# Editing a minibinder against a xylose isomerase-like TIM barrel protein

The target is a xylose isomerase-like TIM barrel domain-containing protein from Saprospiraceae.

Target sequence: MYRNQILVRNIKHLTDARYFAAMGVDWMSMELNNDPTSFMRWHTFKDWVEGVKLAAEIDAVDEMLLSKTIIDARPDGVILTQLIDLEGISDAELFFDTQYVNLDKCPNDSFSIIHFDEIEADQILELNPATTFLQHDWTLDVLDKLLGLGYMGGICFTGGDEDATGMRDYELTDKLIERLMG

Starting binder sequence: MKKKRGDAYVQRFEQNENGGLIPTPEYSDDLELAKSLLSDGNVKEVLYSDEIDRMYIIKTKKGNYRVVMLFVD

The predicted pose of the binder on its target:
């Protein structure tokens, strides 16, 4: 049975990463930057999490960071806000966090992340479900309305938020993922 | 690339002249070593700390280490 792909962005904690992997999400992402610990933390995630593809979120204008990401981190995917093609440089899947009006400028075979509050209902059904993720602070009501339109593309969350004490409440997330898994 | 045994991990790293952190092949899954490296008075600098996951990147009197104690009681 077909189901929507799931991407969880900006994971900061191994506990969250292992939770989402156990729930069967398809993609997770983690920021890579020039903080010296950034790549060491990335490799910790790769060592301790399995069953999920890991994408690096980077500022591709920083050419040294991009080169180090490709050579050292060797991610399954790369999430960019700049429309830069990595063909011939990396086999990683590309995700472009972009606007609907820019979709025709994205490289072939790339994924696009479109923010749900920036797109109209009639535009949603025109999206290519094989290559699109809709990002939102989802509630069950909003998700149900989207799925009721017949949307079959990817669903994107951010997973890096936690309460002030570091405690994590997965109650809503469980329900959202359960709804998406059928 | 799955980590299974003990869910404790200690890896020594070096820091180069540009501030980069270079992992070494010196590593251990010894939980007591992990705890001793984090002991009061041994840690000189915390480069990264996540108390939820018990994950640390630290400089100590005994060297520089990445320490992970996820699922350790």
């Amino acid at each position: 049975m077909y189901r929507n792909q799931i991407l969880v962005r900006n994971i900061k904690h191994l506990t969250d990463a292992r939770y989402f992997a156990a729930m069967g999400v398809d993609w997770m992402s983690m920021e890579l930057n020039n903080d010296p610990t950034s790549f060491m933390r990335w490799h910790t995630f790769k060592d301790w999490v399995e069953g999920v593809k890991l994408a690096a979120e980077i500022d591709a204008v920083d050419e040294m960071l991009l080169s180090k990401t490709i050579i050292d981190a060797r991610p399954d995917g790369v999430i960019l806000t700049q429309l830069i093609d990595l063909e011939g440089i990396s086999d990683a899947e590309l995700f472009f966090d972009t606007q609907y009006v820019n979709l025709d400028k994205c490289p072939n075979d790339s994924f696009s992340i479109i923010h749900f509050d920036e797109i109209e209902a009639d535009q949603i059904l025109e999206l290519n479900p094989a290559t699109t993720f809709l990002q939102h602070d989802w509630t069950l009501d909003v998700l149900d309305k989207l799925l009721g339109l017949g949307y079959m593309g990817g669903i994107c969350f951010t997973g890096g938020d936690e309460d002030a004490t570091g405690m994590r409440d997965y109650e809503l997330t469980d329900k959202l993922i359960e709804r998406l898994m059928g | 690339m799955k980590k299974k045994r003990g869910d404790a991990y200690v890896q020594r790293f070096e820091q180069n002249e540009n501030g980069g952190l270079i992992p070494t092949p010196e590593y251990s899954d010894d939980l007591e070593l992990a705890k001793s490296l984090l002991s009061d008075g041994n840690v000189k600098e915390v480069l990264y700390s996540d108390e939820i996951d018990r994950m640390y990147i630290i400089k100590t009197k005994k060297g520089n280490y990445r320490v992970v104690m996820l699922f350790v009681d």

All structures and outcomes here are computed, and none rests on a binding measurement.

## Variant 1: Leu70 to Phe

Problem: Binder Leu70, on strand 5, rests against target Leu14, Arg18 and Trp48. How does Phe fare here?

Solution: Predicted affinity falls sharply, and the starting design remains the baseline. The variant cannot be placed reliably on the target. A rigid ring may fit this space less well than leucine.

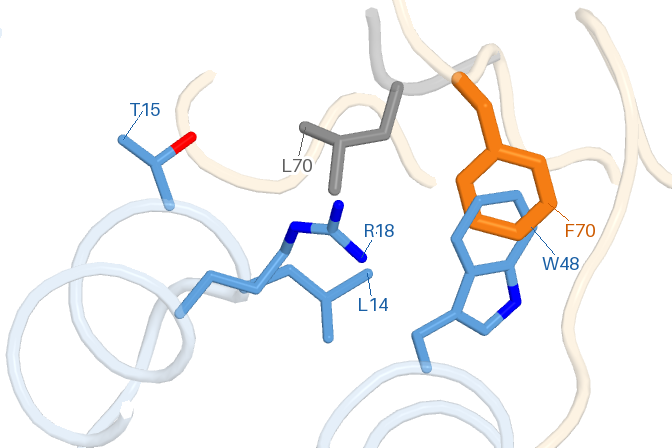
Leu70 to Phe, overlaid on the earlier pose near target Leu14, Arg18 and Trp48, with the old side chain gray, the new one orange and target residues blue. These views use one predicted model apiece and draw its polar contacts as dashes; only those that persist from model to model count as bonds in the text.

## Variant 2: Asp7 to Glu

Problem: Binder Asp7 lies in a loop against target Trp48. What happens when Glu lengthens the side chain and keeps its charge?

Solution: The calculation disfavors the edit, so it is dropped. No dependable binding arrangement emerges. With charge unchanged, the extra length or flexibility may be responsible.

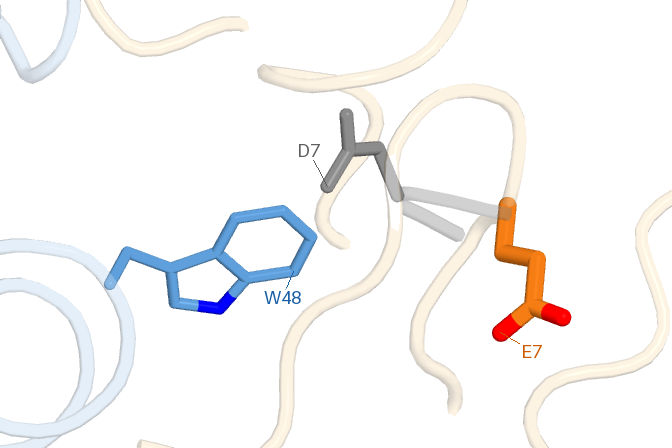
Asp7 to Glu, overlaid on the earlier pose beside target Trp48.

## Variant 3: Asp7 to Met

Problem: What if the same binder Asp7, touching target Trp48, becomes an uncharged Met?

Solution: This is predicted to weaken binding greatly, and Asp7 stays. The binder's placement is again uncertain. Both Glu and Met are longer than Asp, which suggests that the loop prefers a short side chain.

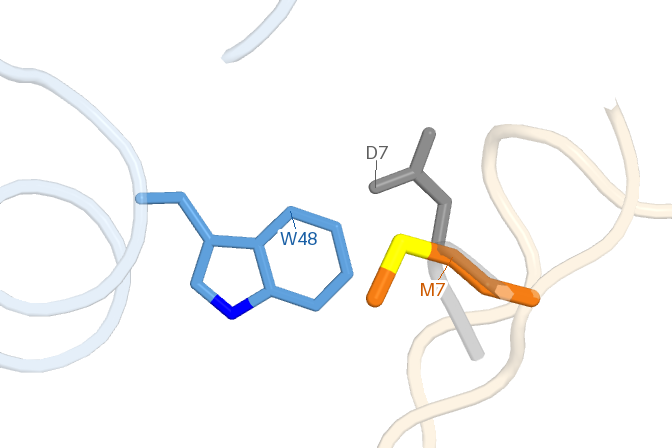
Asp7 to Met beside target Trp48.

## Variant 4: Ile52 to Lys, Met55 to Ser, Arg66 to Tyr

Problem: Binder loop residue Ile52 touches target His13 and Gly166, and Met55 on strand 4 meets target Arg41 and Thr44. Binder Arg66, on strand 5, hydrogen-bonds to target Thr44 and the Met40 backbone and pairs with Asp47. What does replacing all three do?

Solution: Predicted affinity rises substantially, and this variant becomes the baseline. Binder Lys52 lies against target His13 and Thr15 and forms a salt bridge with Asp16, though it nears the like-charged Arg168. Binder Ser55 has no lasting contact, and Tyr66 only grazes target Met40.

The binder also shifts: its Tyr9 and Asn16 gain hydrogen bonds to target Asp47 and Asp72 respectively, and its Phe13 reaches target His43, while some other packing is lost. This repositioning may explain the gain, but no single edit can be credited.

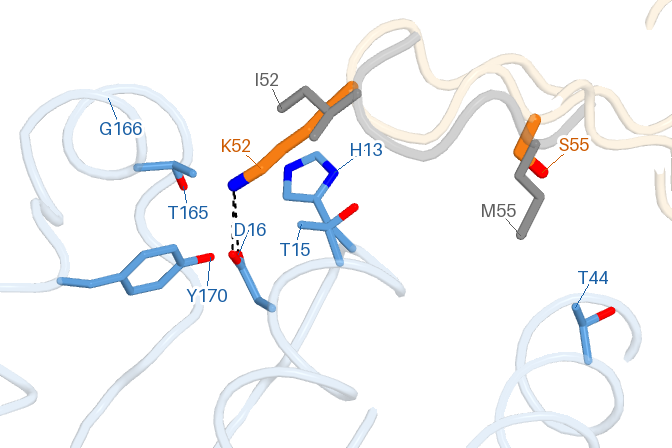
Ile52 to Lys and Met55 to Ser, with target His13, Thr15, Asp16 and Thr44.

## Variant 5: Met69 to Trp

Problem: Binder Met69, on strand 5, sits against target Leu14, Thr44 and Trp48. How does the much larger Trp do?

Solution: It is far inferior by the score and is discarded. Trp keeps those contacts and adds target Phe45, but binder Tyr9 loses its hydrogen bond to target Asp47, and binder Ile57 leaves target Arg41. The bulky ring probably disturbs the fit around it.

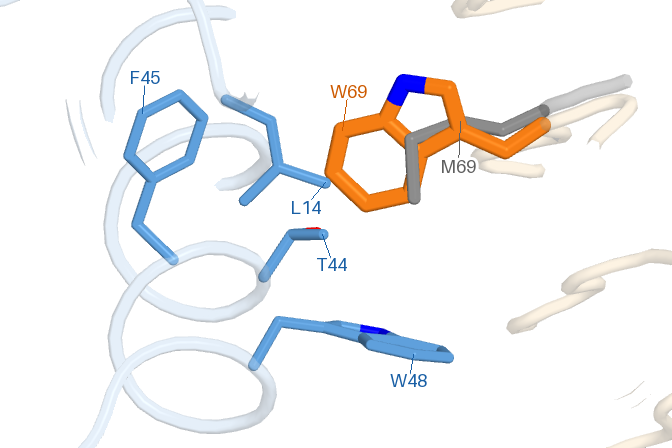
Met69 to Trp among target Leu14, Thr44, Phe45 and Trp48.

## Variant 6: Phe13 to Tyr, Asp50 to Asn, Phe71 to Ile

Problem: Binder Phe13, on strand 1, covers target Met40 and His43. Binder Asp50, on strand 3, hydrogen-bonds to target His13, and binder loop residue Phe71 touches target Trp48. What follows from these three edits?

Solution: Predicted affinity drops steeply, and the baseline stands. The complex is too uncertain to read contacts from, so the added hydroxyl, the lost charge and the lost ring all remain possible causes.

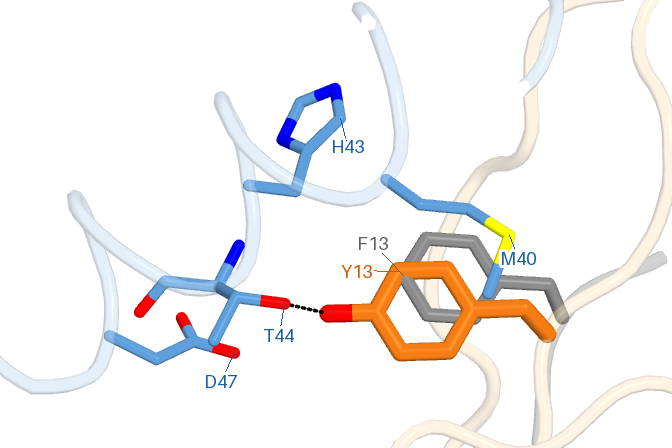
Phe13 to Tyr near target Met40, His43, Thr44 and Asp47.

## Variant 7: Met69 to Ser

Problem: Binder Met69 contacts target Leu14, Thr44 and Trp48. What is the effect of a small, polar Ser?

Solution: The calculation strongly disfavors it, and Met69 is kept. Ser makes no persistent contact with the target. Together with the Trp result, this suggests that the largely nonpolar patch needs a medium-sized hydrophobic side chain.

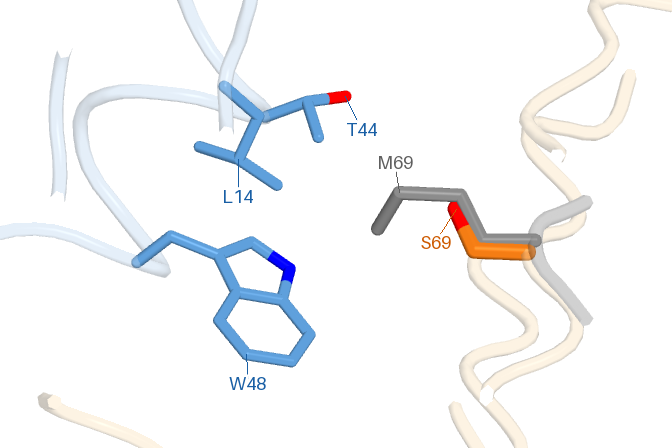
Met69 to Ser facing target Leu14, Thr44 and Trp48.

## Variant 8: Lys3 to His, Phe13 to Val, Lys52 to Tyr

Problem: Binder loop residues Lys3 and Lys52 form salt bridges with target Asp47 and Asp16 respectively, while binder Phe13 lies over target Met40 and His43. How does this combination compare with the baseline?

Solution: It is predicted to weaken binding considerably and is set aside. No trustworthy pose is found. Removing the lysine charges or the Phe ring could be the cause, but these effects cannot be separated.

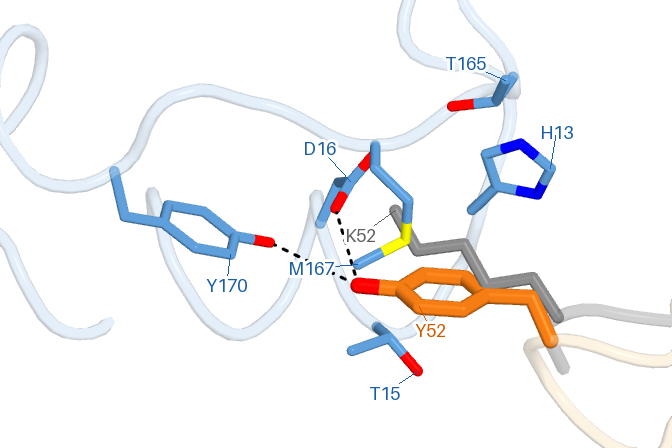
Lys52 to Tyr near target His13, Thr15, Asp16 and Tyr170.

## Variant 9: Phe13 to His, Val67 to Ile

Problem: Binder Phe13 touches target Met40 and His43, and binder Val67, on strand 5, also meets Met40. What do a polar ring and a slightly larger aliphatic side chain bring?

Solution: The pair is much inferior by the score, and neither edit is kept. Binder Ile67 adds target Thr44, and binder Lys2 gains contacts, but the binder's new His13 retains only target Met40. The bond from binder Tyr9 to target Asp47 also disappears. Phe may cover this surface better, although it is never edited alone.

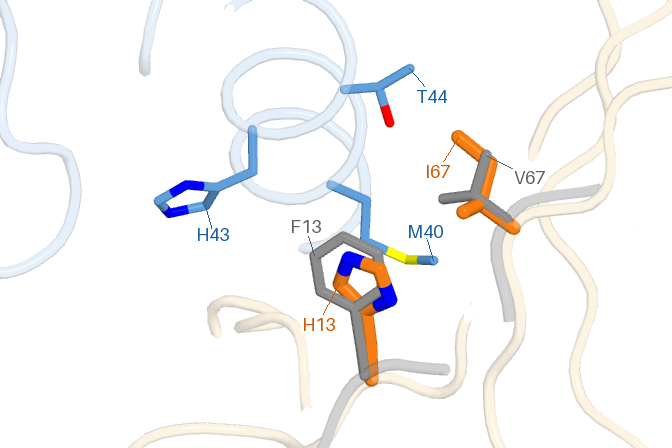
Phe13 to His and Val67 to Ile, with target Met40, His43 and Thr44.

## Variant 10: Asn16 to Asp, Tyr48 to Phe

Problem: Binder Asn16, on strand 1, hydrogen-bonds to target Asp72. Binder Tyr48, on strand 3, leans on target Thr37 and Arg41 and hydrogen-bonds to the latter. How do their close chemical relatives perform?

Solution: Predicted affinity falls a long way, leaving the baseline in place. The binder's new Asp16 puts a negative charge beside target Asp72. Binder Phe48 keeps the packing but lacks the hydroxyl for bonding to target Arg41. Either the repulsion or the lost hydrogen bonds could explain the result.

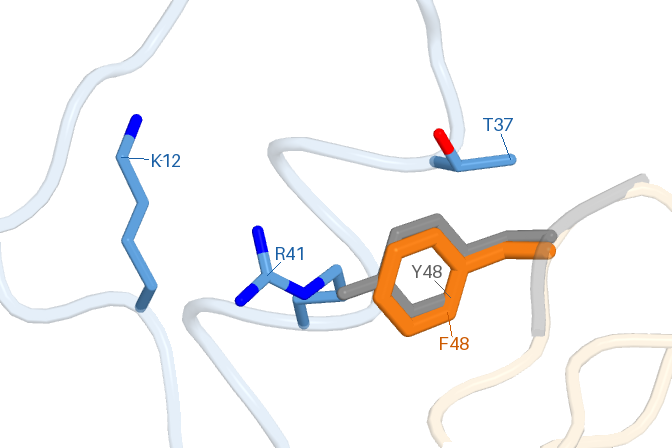
Tyr48 to Phe near target Lys12, Thr37 and Arg41.

## Variant 11: Asp53 to Ile

Problem: Binder loop residue Asp53 touches target His13 and Leu14 and hydrogen-bonds to the backbone of Leu14 and Thr15, as well as the Thr15 side chain. What does hydrophobic Ile do here?

Solution: The edit is heavily disfavored by the calculation, so Asp53 remains. The variant has no well-defined position on the target. Asp probably caps the backbone NH groups at the start of a target helix, which an Ile side chain cannot do.

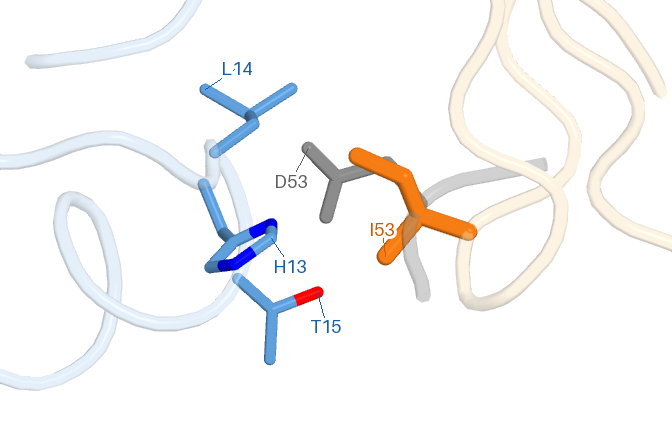
Asp53 to Ile, overlaid on the earlier pose beside target His13, Leu14 and Thr15.

## Variant 12: Leu21 to Ala, Gly41 to Glu

Problem: Binder Leu21, on strand 2, contacts target Pro36 and Met40, while binder loop residue Gly41 has no consistent target contact. What comes of shrinking one and charging the other?

Solution: The variant is superior by the score and becomes the baseline. Binder Ala21 still touches target Met40, and its backbone hydrogen-bonds to target His43. Binder Gln15, Asn18 and Tyr65 gain contacts with target Pro36, Lys68 and Met40 respectively, while binder Tyr48 leaves target Thr37. The smaller side chain may let the strand settle closer. Binder Glu41 makes no stable contact, but an indirect contribution is possible.

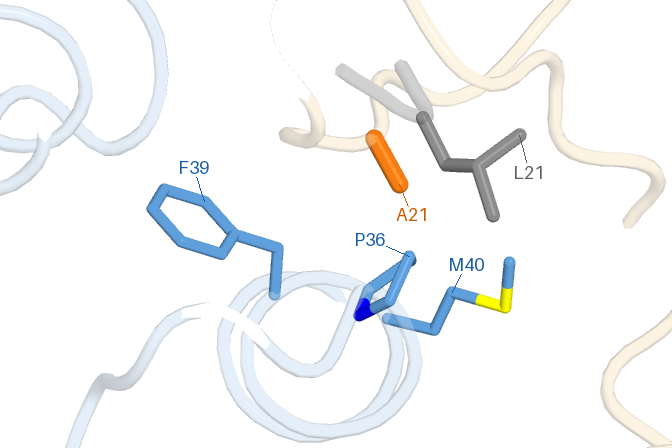
Leu21 to Ala beside target Pro36, Phe39 and Met40.

## Variant 13: Gly20 to Ser

Problem: Binder Gly20, on strand 2, only brushes target Pro36, Phe39, Lys68 and Asp72. What changes when it gains a Ser side chain?

Solution: The edit is predicted to strengthen binding and joins the baseline. Ser sits against target Asp72 and hydrogen-bonds to it. Binder Tyr48 regains target Thr37, although binder Asn18 loses its backbone bond to target Lys68, and binder Arg5 nears target Arg18. A small hydroxyl donor beside the carboxylate is the likely benefit.

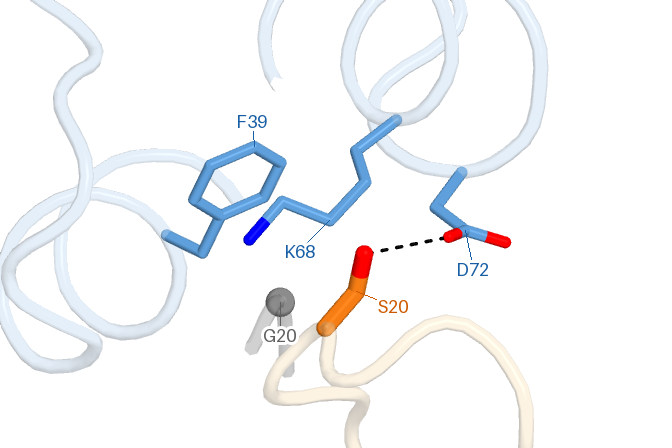
Gly20 to Ser near target Phe39, Lys68 and Asp72.

## Variant 14: Lys2 to Glu, Asp50 to Arg

Problem: Binder loop residue Lys2 has no regular target partner, and binder Asp50 rests on and hydrogen-bonds to target His13. What happens when both charges are reversed?

Solution: Predicted affinity falls markedly, and both edits are dropped. Binder Glu2 is still unengaged, while Arg50 bonds to target His13 and Thr15. Binder Tyr48 moves from target Thr37 to His13, and binder Tyr9 and Leu47 lose packing. The long Arg may displace its neighbors, though the contacts do not settle the cause.

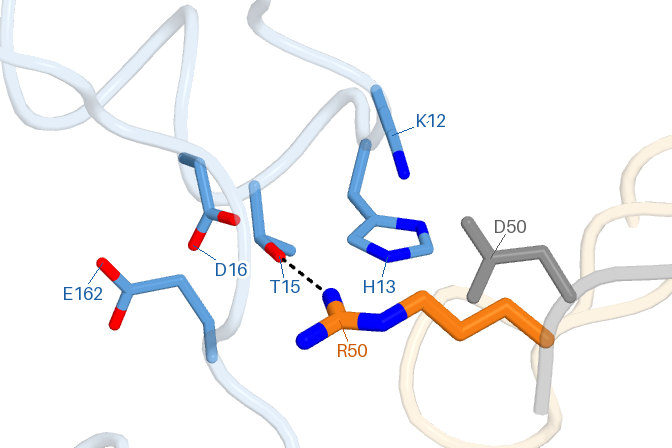
Asp50 to Arg near target Lys12, His13, Thr15 and Asp16.

## Variant 15: Lys52 to Ile, Met69 to Ile

Problem: Binder Lys52 touches target His13 and Thr15 and pairs with Asp16. Binder Met69 now rests on target Leu14 and Trp48. How does Ile fare at both positions?

Solution: Predicted affinity is essentially unchanged, and the baseline is retained. Binder Ile52 keeps only target His13, and Ile69 lightly touches target Leu14 and Thr44. New contacts from binder Asn18 to target Lys68 and binder Val67 to target Thr44 may compensate. The salt bridge seems dispensable in this combination, and Ile, unlike Trp or Ser, is close to Met in size.

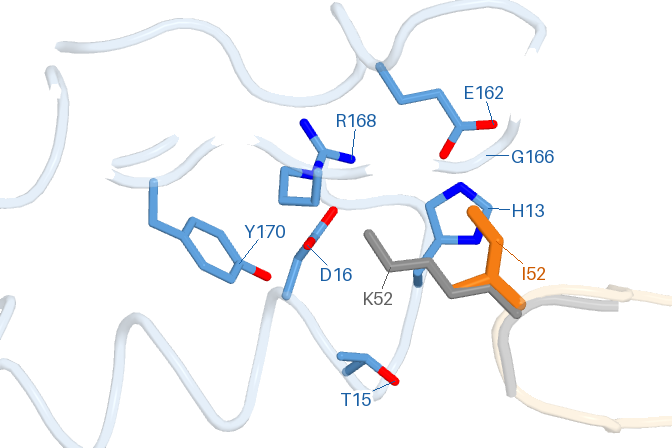
Lys52 to Ile near target His13, Thr15, Asp16 and Arg168.

## Variant 16: Arg5 to Ala, Asp53 to Gln

Problem: Binder loop residue Arg5 touches target Trp48 and bonds to the Asp47 backbone, close to the like-charged Arg18. Binder Asp53 bonds to target Thr15 and the backbone of Leu14 and Thr15. What do Ala and Gln do?

Solution: The variant is far inferior by the score and is not adopted. Binder Ala5 keeps only target Trp48. Binder Gln53 still bonds to target Thr15 but loses the backbone hydrogen bonds. The links from binder Tyr48 to target Arg41 and binder Lys52 to target Asp16 also lose their polar bonds. As with Ile53, a missing helix cap is a plausible cause, though the Arg5 edit may contribute.

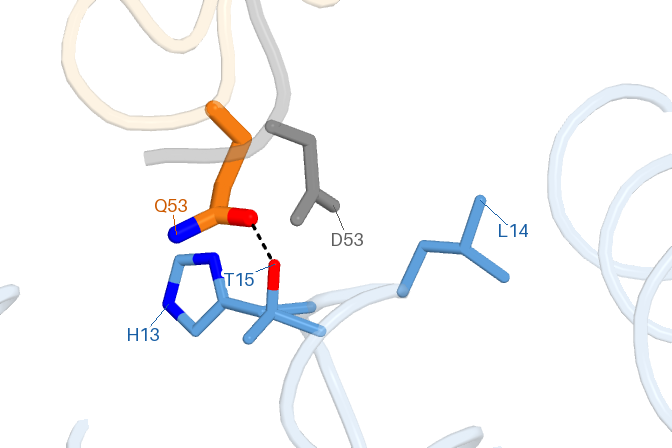
Asp53 to Gln beside target His13, Leu14 and Thr15.

## What this target wants from a binder

The best design is variant 13, which carries Gly20 to Ser, Leu21 to Ala, Gly41 to Glu, Ile52 to Lys, Met55 to Ser and Arg66 to Tyr. Its interface is confidently modelled, and its predicted affinity is far above that of the starting design.

Final binder sequence: MKKKRGDAYVQRFEQNENGSAIPTPEYSDDLELAKSLLSDENVKEVLYSDEKDRSYIIKTKKGNYYVVMLFVD

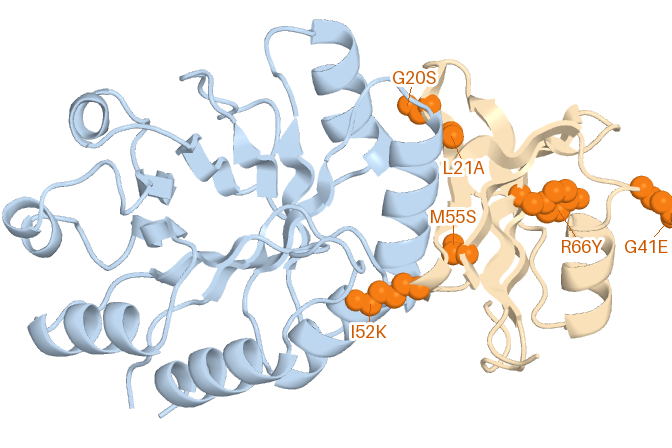
The final complex, with the target pale blue, the binder pale orange and side chains that differ from the start as orange spheres.

The predictions favor short acidic side chains at the target's His13 to Thr15 segment, especially binder Asp53 and, less certainly, Asp50. Beside target Asp72 they favor neutral hydrogen-bond donors: binder Ser20, along with Asn16 and Asn18.

Nonpolar packing carries much of the rest. Target Leu14 and Trp48 suit a medium-sized hydrophobic residue at binder position 69, with binder Tyr9 and Phe71 also on Trp48. Binder Phe13, Ala21, Ile57 and Tyr65 surround target Met40, and binder Tyr48 offers target Arg41 both a ring and a hydroxyl.

Single edits argue against Trp or Ser at binder position 69, Ile at 53 and, in the starting design, Phe at 70 or longer side chains at 7. Combined edits suggest, more tentatively, avoiding a negative charge beside target Asp72 and leaving binder Phe13 and Tyr48 intact.